# Fitting a minibinder to a DUF551 protein

The starting design is a 75-residue minibinder that lays its β-strands against a DUF551 domain-containing protein from Enterobacteriaceae.

Target: MVQEMIMEWVKCSERMPEIRKTVIGWNGYGVRQCVYTRNDYAKTQKGREPRFETVTWIWHGVTHWMPLPEPPTE

Starting design: DNLSKYGEVYISYDKIYGTILIRILVPEKKADKIRKEAVKIVKEIFKKSKWEIDVAYILEIGDNTYVSVDLVLKQ

A model of the two together, with the target as the first chain:
Amino acid sequence: MVQEMIMEWVKCSERMPEIRKTVIGWNGYGVRQCVYTRNDYAKTQKGREPRFETVTWIWHGVTHWMPLPEPPTE
Amino acid sequence: DNLSKYGEVYISYDKIYGTILIRILVPEKKADKIRKEAVKIVKEIFKKSKWEIDVAYILEIGDNTYVSVDLVLKQ
């Protein structure tokens, strides 16, 4: 039986993604691959707070995310 | 510079966090070693500046691995 894949955005206000897992994010302007990260050993409080990261910067304003699609089975 | 020998280097500034982000694209299996070396190099470069390391960590996005060294203003 083919499993239905519902490609729905998850609101960050409802549920955050798993820490250190790559997801697809939306910040109102663009869709990007990103990761939700927490660094417990940062010296500053701001640095210890969880945040979205993209390749080169801290990604602000992410309101929605979804998991990456699974790779093909072949 | 001394960091580019490890991989492609990206530098940015986040004004909301007040943070300089130094990121190096690295092979995953060398990431922990490079993180430790990058900390030493960045400390030396910034030792007489107003910036200090807040955290250095390994960031995995997709299939790529980065060492990130984040700098904040000294308190």
């Amino acid at each position: 039986m083919v499993q239905e894949m519902i490609m729905e955005w998850v609101k960050c206000s409802e549920r955050m993604p798993e820490i250190r897992k790559t997801v697809i994010g939306w910040n109102g302007y663009g869709v990007r691959q990103c990761v939700y990260t927490r660094n417990d050993y940062a010296k500053t409080q701001k640095g210890r707070e969880p945040r979205f990261e993209t390749v080169t910067w801290i990604w602000h304003g992410v309101t929605h995310w979804m998991p990456l699609p699974e790779p093909p089975t072949e | 510079d001394n960091l580019s020998k490890y991989g492609e280097v990206y530098i940015s500034y986040d004004k909301i966090y007040g943070t300089i982000l130094i990121r190096i694209l690295v092979p995953e299996k060398k990431a922990d070693k490079i993180r430790k070396e990058a900390v030493k190099i960045v400390k030396e470069i910034f030792k007489k500046s107003k910036w200090e390391i807040d955290v250095a960590y390994i960031l995995e996005i997709g299939d790529n691995t980065y060492v990130s060294v984040d700098l904040v203003l000294k308190q």

The binder's third strand runs across the site, with D54 hydrogen-bonded to target K43 and T44, Y57 to target R51 and E53, and I61 resting on target V35 and V55. Binder R23 and D70 form salt bridges with target E53 and R51, respectively, while binder D14 and Y17 lie against target I58 and H60.

All structures and effects here are computed, and none has been confirmed by experiment. Each variant alters the current lead, initially the starting design, and is compared with it.

## Variant 1

Problem: What do Y10F in strand 1 and Y66Q in strand 4 do?

Solution: They are predicted to stabilize the complex, and both carry forward. Binder F10 still rests on target T56, suggesting that this contact needs no hydroxyl, and the slimmer Q66 still meets target V55. Binder I61 gains target C34 and N64 gains target V55, although G62 loses a hydrogen bond. Neither substitution can be credited alone.

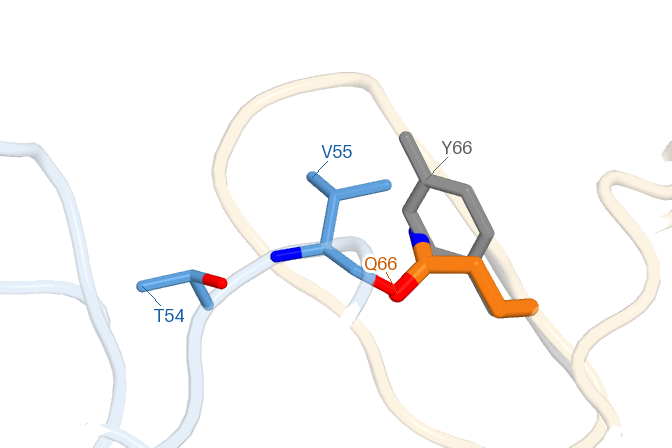
Y66Q beside target T54 and V55, with the old side chain gray, the new one orange and target residues blue. Dashes in these pictures mark polar contacts in a single prediction; the text goes by what most predictions agree on, which may be fewer bonds.

## Variant 2

Problem: How does the lead respond to Y17F in a loop and L59V in strand 3?

Solution: The pair is predicted to destabilize the complex. Without its hydroxyl, binder residue 17 no longer reaches target R51, and the shorter V59 only grazes target V35 and E53. Reach may matter at either position.

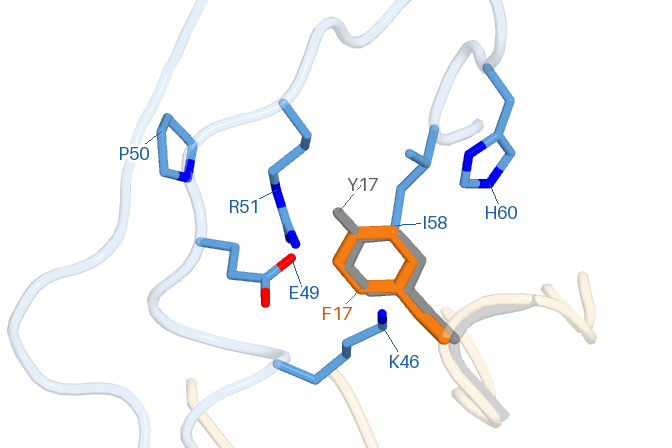
Y17F among target K46, R51, I58 and H60.

## Variant 3

Problem: What follows from I53T and E60Y, both in strand 3?

Solution: Strong destabilization is predicted, with no reliable placement of the binder. In the lead, binder I53 only brushes target K43, and binder E60 skims target T22 and V35. Such faint contacts do not explain the result.

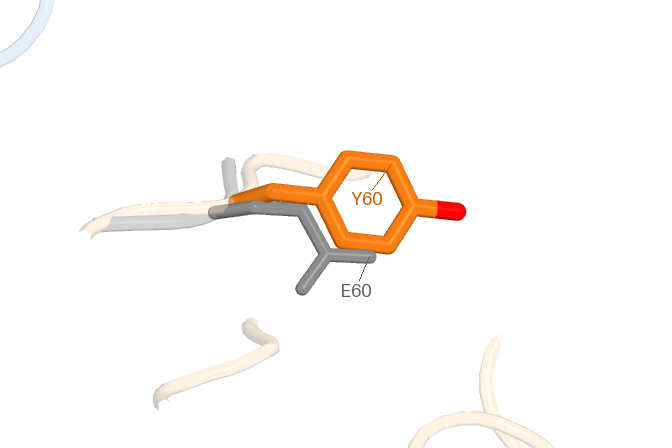
E60Y, with no target residue near enough to be drawn.

## Variant 4

Problem: What happens with D14G in strand 1 and D70A in strand 4?

Solution: The complex is predicted to be greatly destabilized, and its arrangement becomes uncertain. Binder D14 hydrogen-bonds to target H60, and binder D70 pairs with target R51. Neither glycine nor alanine offers a carboxylate to do these jobs.

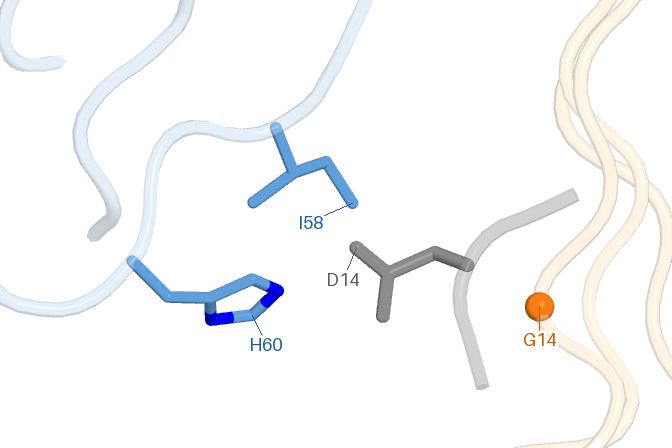
D14G near target I58 and H60, with the variant laid onto the earlier pose.

## Variant 5

Problem: And if D14G comes with the loop substitution I16K?

Solution: This pair is predicted to destabilize the complex severely, leaving no dependable pose. Binder D14 and I16 both touch target H60 in the lead, and lysine adds positive charge near target K46. Having appeared in two such variants, D14G is a suspect, though it is never tested alone.

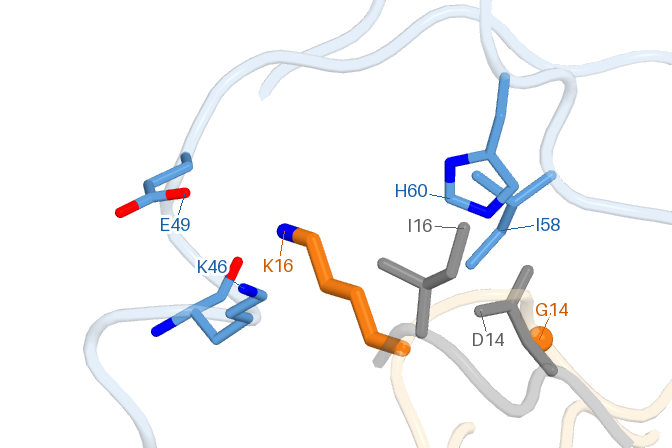
D14G and I16K near target K46, I58 and H60, with the variant laid onto the earlier pose.

## Variant 6

Problem: Where does I16V lead when joined by R23M in strand 2?

Solution: It leads to a large predicted destabilization. Binder V16 keeps target H60, and M23 still lies against target T56 and W57. But methionine gives up the salt bridge to target E53 and the hydrogen bonds to the backbone of target T54 and V55, which probably accounts for much of the cost.

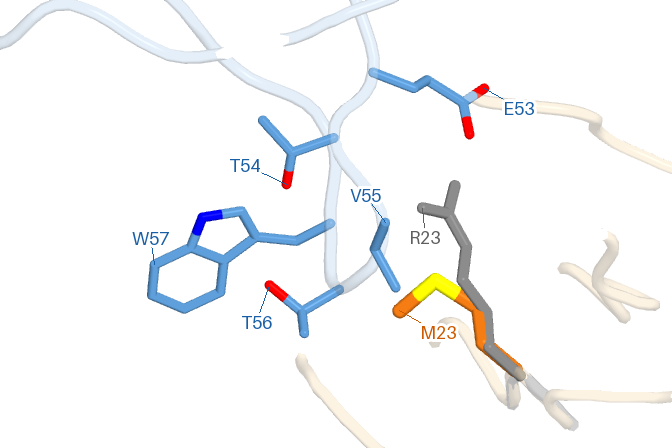
R23M beside target E53 through W57.

## Variant 7

Problem: How do F10E and R23H fare together?

Solution: They are predicted to destabilize the complex. Binder E10 still touches target T56, and H23 hydrogen-bonds to that residue's backbone. Histidine, shorter than arginine and usually neutral, loses both target E53 and W57.

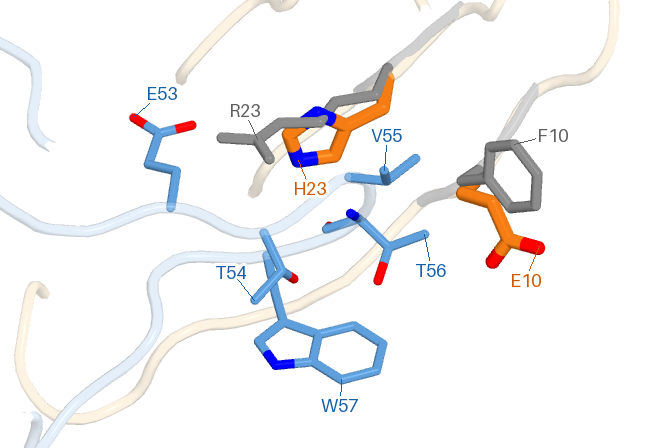
R23H and F10E near target E53 through W57.

## Variant 8

Problem: What about R23Y with V72A in strand 4?

Solution: Destabilization is the prediction. Binder Y23 hydrogen-bonds to target E53 and retains target T56 and W57, but a neutral hydroxyl may be a poor replacement for a charged partner. The smaller binder A72 also draws back from target T44.

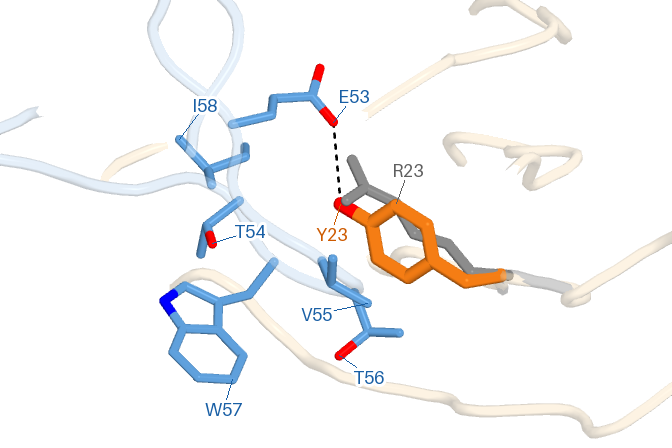
R23Y beside target E53 through I58.

## Variant 9

Problem: What is the effect of I53V and I61R in strand 3?

Solution: The complex is predicted to be sharply destabilized, and the binder finds no convincing position. Binder I61 normally sits on target Q33, C34, V35, T54 and V55. A long, charged arginine plausibly suits this partly hydrophobic patch badly, although I53V could contribute.

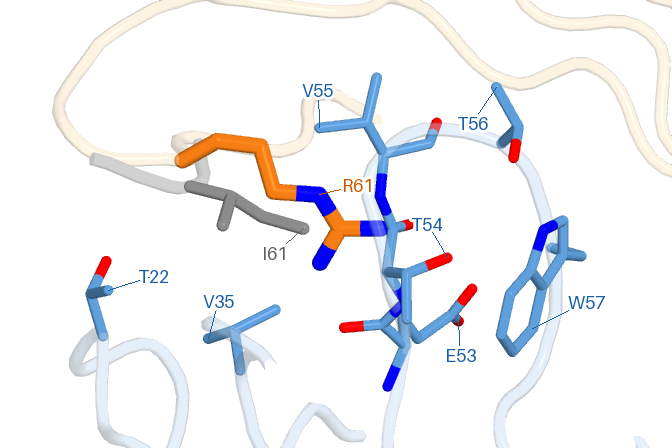
I61R near target V35, T54 and V55, with the variant laid onto the earlier pose.

## Variant 10

Problem: What comes of D54S in strand 3 and G62Y in the following loop?

Solution: They are predicted to destabilize the complex heavily, with no trustworthy pose. Binder D54 makes a web of hydrogen bonds to target K43 and T44 that serine may be too short to maintain. Binder G62 bonds through its backbone to target T22, where a bulky ring may not fit.

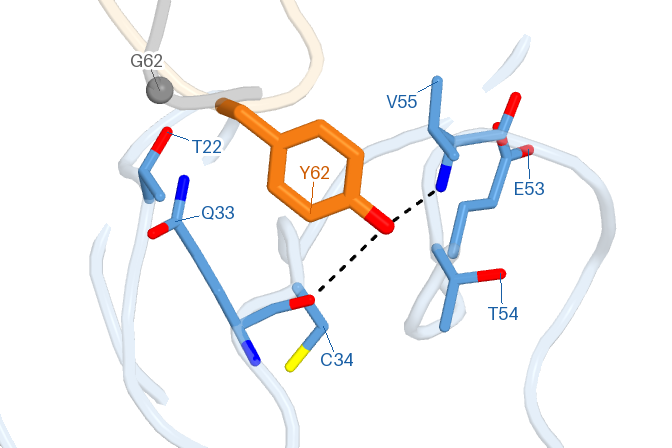
G62Y near target T22, Q33 and V55.

## Variant 11

Problem: How do G62E and the strand 4 substitution N64D affect the complex?

Solution: A steep loss of stability is predicted, and the docking is unresolved. Binder N64 touches target V55 in the lead, so aspartate brings charge to a nonpolar neighbor. As with G62Y, the binder's loop may also need glycine's small size or backbone freedom.

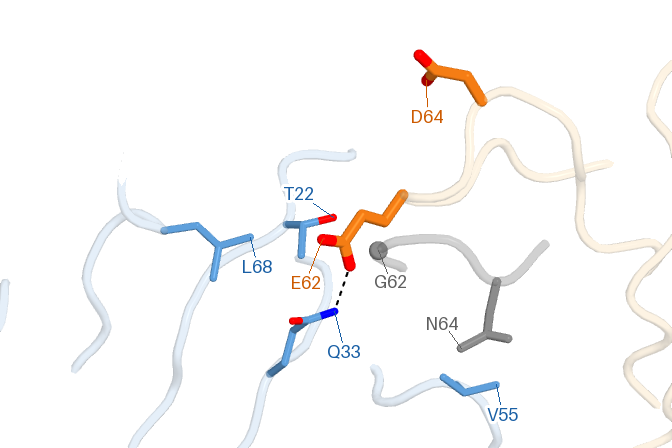
G62E and N64D near target T22, Q33 and V55.

## Variant 12

Problem: What do Y17W and R23K do together?

Solution: This pair is predicted to stabilize the complex, and both enter the current lead. The broader binder W17 leaves target H60 but adds G47 and E49, keeping K46, R51 and I58. Binder K23 gives up arginine's hydrogen bonds to the target backbone, yet preserves the salt bridge to target E53 and no longer crowds target R51 with like charge. Of the replacements tried at position 23, only lysine keeps that bridge, which suggests the charge matters. The gain cannot be divided between the two substitutions.

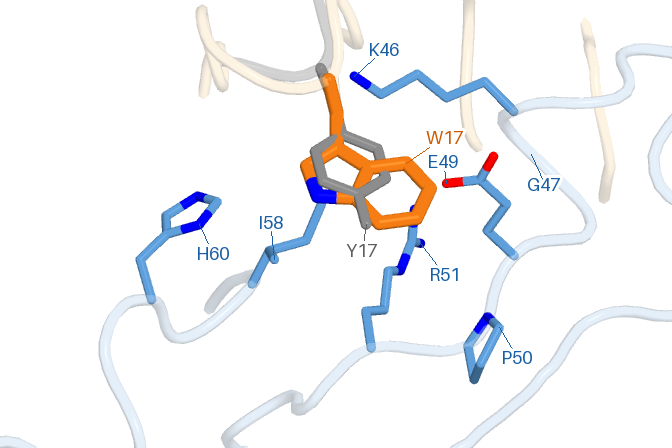
Y17W among target K46, G47, E49, R51 and I58.

## Variant 13

Problem: How does the lead take I53E and Q66N?

Solution: Major destabilization is predicted, without a credible binding geometry. Binder Q66 now hydrogen-bonds to the backbone of target V55, and asparagine may fall short. Binder I53 hardly meets the target, so any harm from glutamate could be indirect.

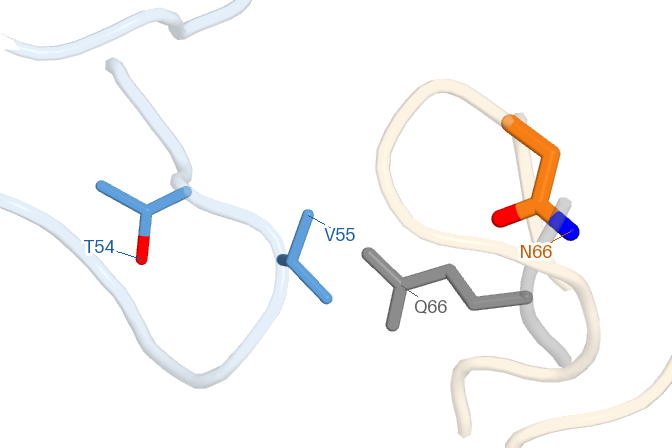
Q66N near target T54 and V55, with the variant laid onto the earlier pose.

## Variant 14

Problem: What results from I53Q and Y57K?

Solution: The variant is predicted to destabilize the complex. Binder Q53 gains a backbone hydrogen bond to target K43, and K57 forms a salt bridge with target E53. However, lysine puts positive charge beside target R51, whereas tyrosine hydrogen-bonds to both members of this oppositely charged pair.

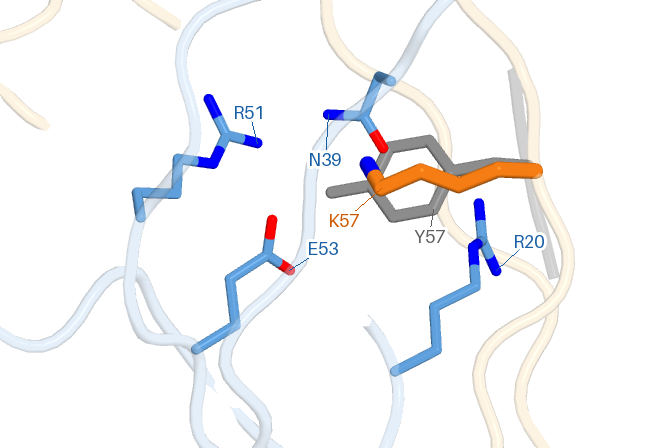
Y57K among target N39, R51 and E53.

## Variant 15

Problem: What happens with D54F and I58E in strand 3?

Solution: The complex is predicted to be far less stable, and its pose cannot be trusted. A phenylalanine side chain cannot hydrogen-bond to target K43 and T44 as binder D54 does. Binder I58 has no lasting target contact, so glutamate might instead disturb the binder's fold.

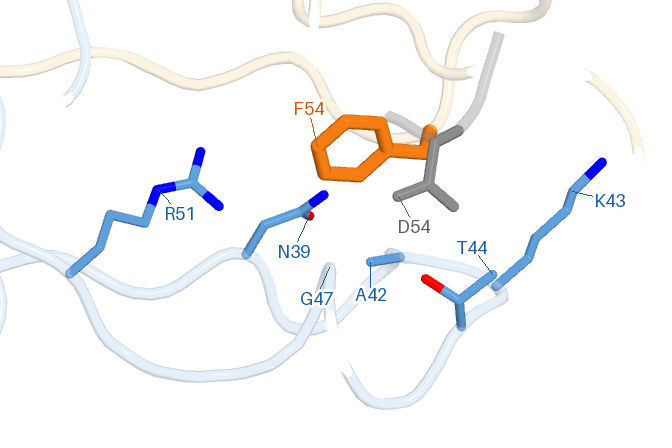
D54F near target A42, K43 and T44.

## Variant 16

Problem: How do Y57M and I58V compare with the lead?

Solution: They are predicted to destabilize the complex. Binder M57 keeps target N39 but loses the hydrogen bonds to target R51 and E53, while binder V58 stays off the interface. Together with Y57K, this suggests that a neutral hydrogen-bonding group suits position 57.

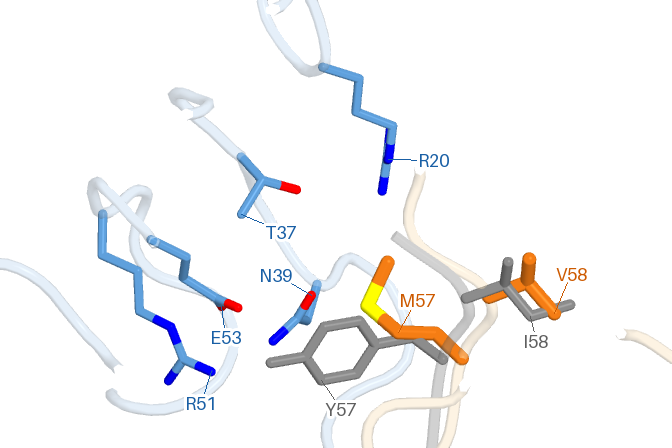
Y57M and I58V near target N39, R51 and E53.

## Variant 17

Problem: What do K5S in a loop and T19V in strand 2 bring?

Solution: Stabilization is predicted, and both are kept. Binder residue 5 makes no steady target contact before or after, and V19 just brushes target I58. Nearby, binder L21 regains target W57 and K23 meets target V55. Valine's preference for strands may help, but the contacts explain little.

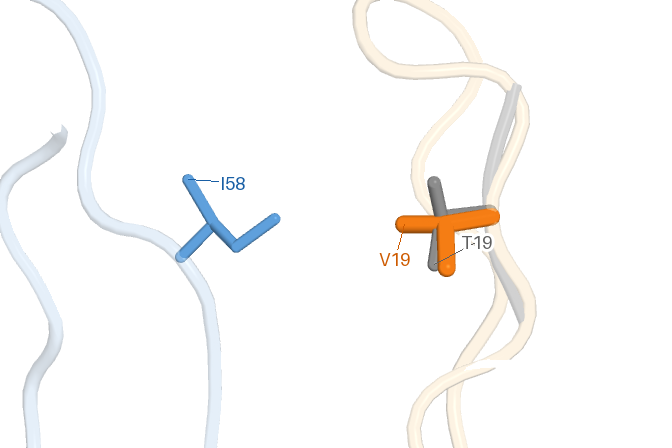
T19V beside target I58.

## Variant 18

Problem: What is the outcome of D14E and L59Y?

Solution: The pair is predicted to destabilize the complex. The pose shifts, binder E14 loses target H60, and binder Y59 keeps target V35 but loses T37 and E53. Both side chains are larger than those they replace and may push the binder out of register.

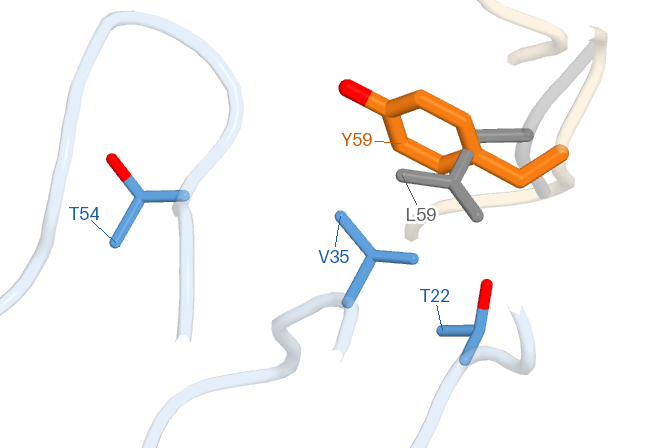
L59Y near target T22, V35 and T54, with the old binder laid onto the new pose.

## What this target wants

The best design is variant 17, carrying K5S, Y10F, Y17W, T19V, R23K and Y66Q. It is predicted to form a much more stable complex than the starting design, with a confidently modelled interface.

Final design: DNLSSYGEVFISYDKIWGVILIKILVPEKKADKIRKEAVKIVKEIFKKSKWEIDVAYILEIGDNTQVSVDLVLKQ

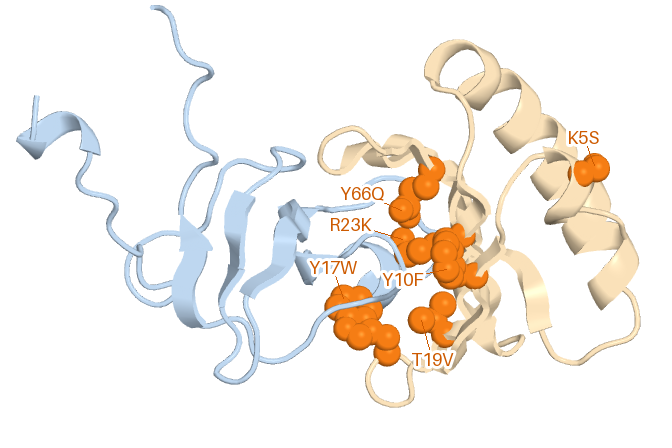
The final complex, with the target pale blue, the binder pale orange and side chains changed from the start as orange spheres.

Because the substitutions come in pairs, preferences at single positions are inferences. The predictions favor a positive charge at binder position 23 for target E53, a broad aromatic at 17 against target K46 and R51, and tyrosine at 57 to link target R51 and E53. They favor keeping the binder's aspartates: D54 for target K43 and T44, D14 for target H60, and D70 for target R51. Medium-sized aliphatic side chains at binder positions 59 and 61 suit the patch around target V35, with glycine following at 62. Binder F10 and Q66 fit beside target T56 and V55.

The predictions disfavor a neutral residue at binder position 23, charge at 57 or 61, a side chain at 62, and a smaller or bulkier residue at 59. They also counsel caution with binder I53: it makes little target contact, yet every variant that replaces it is predicted to destabilize the complex.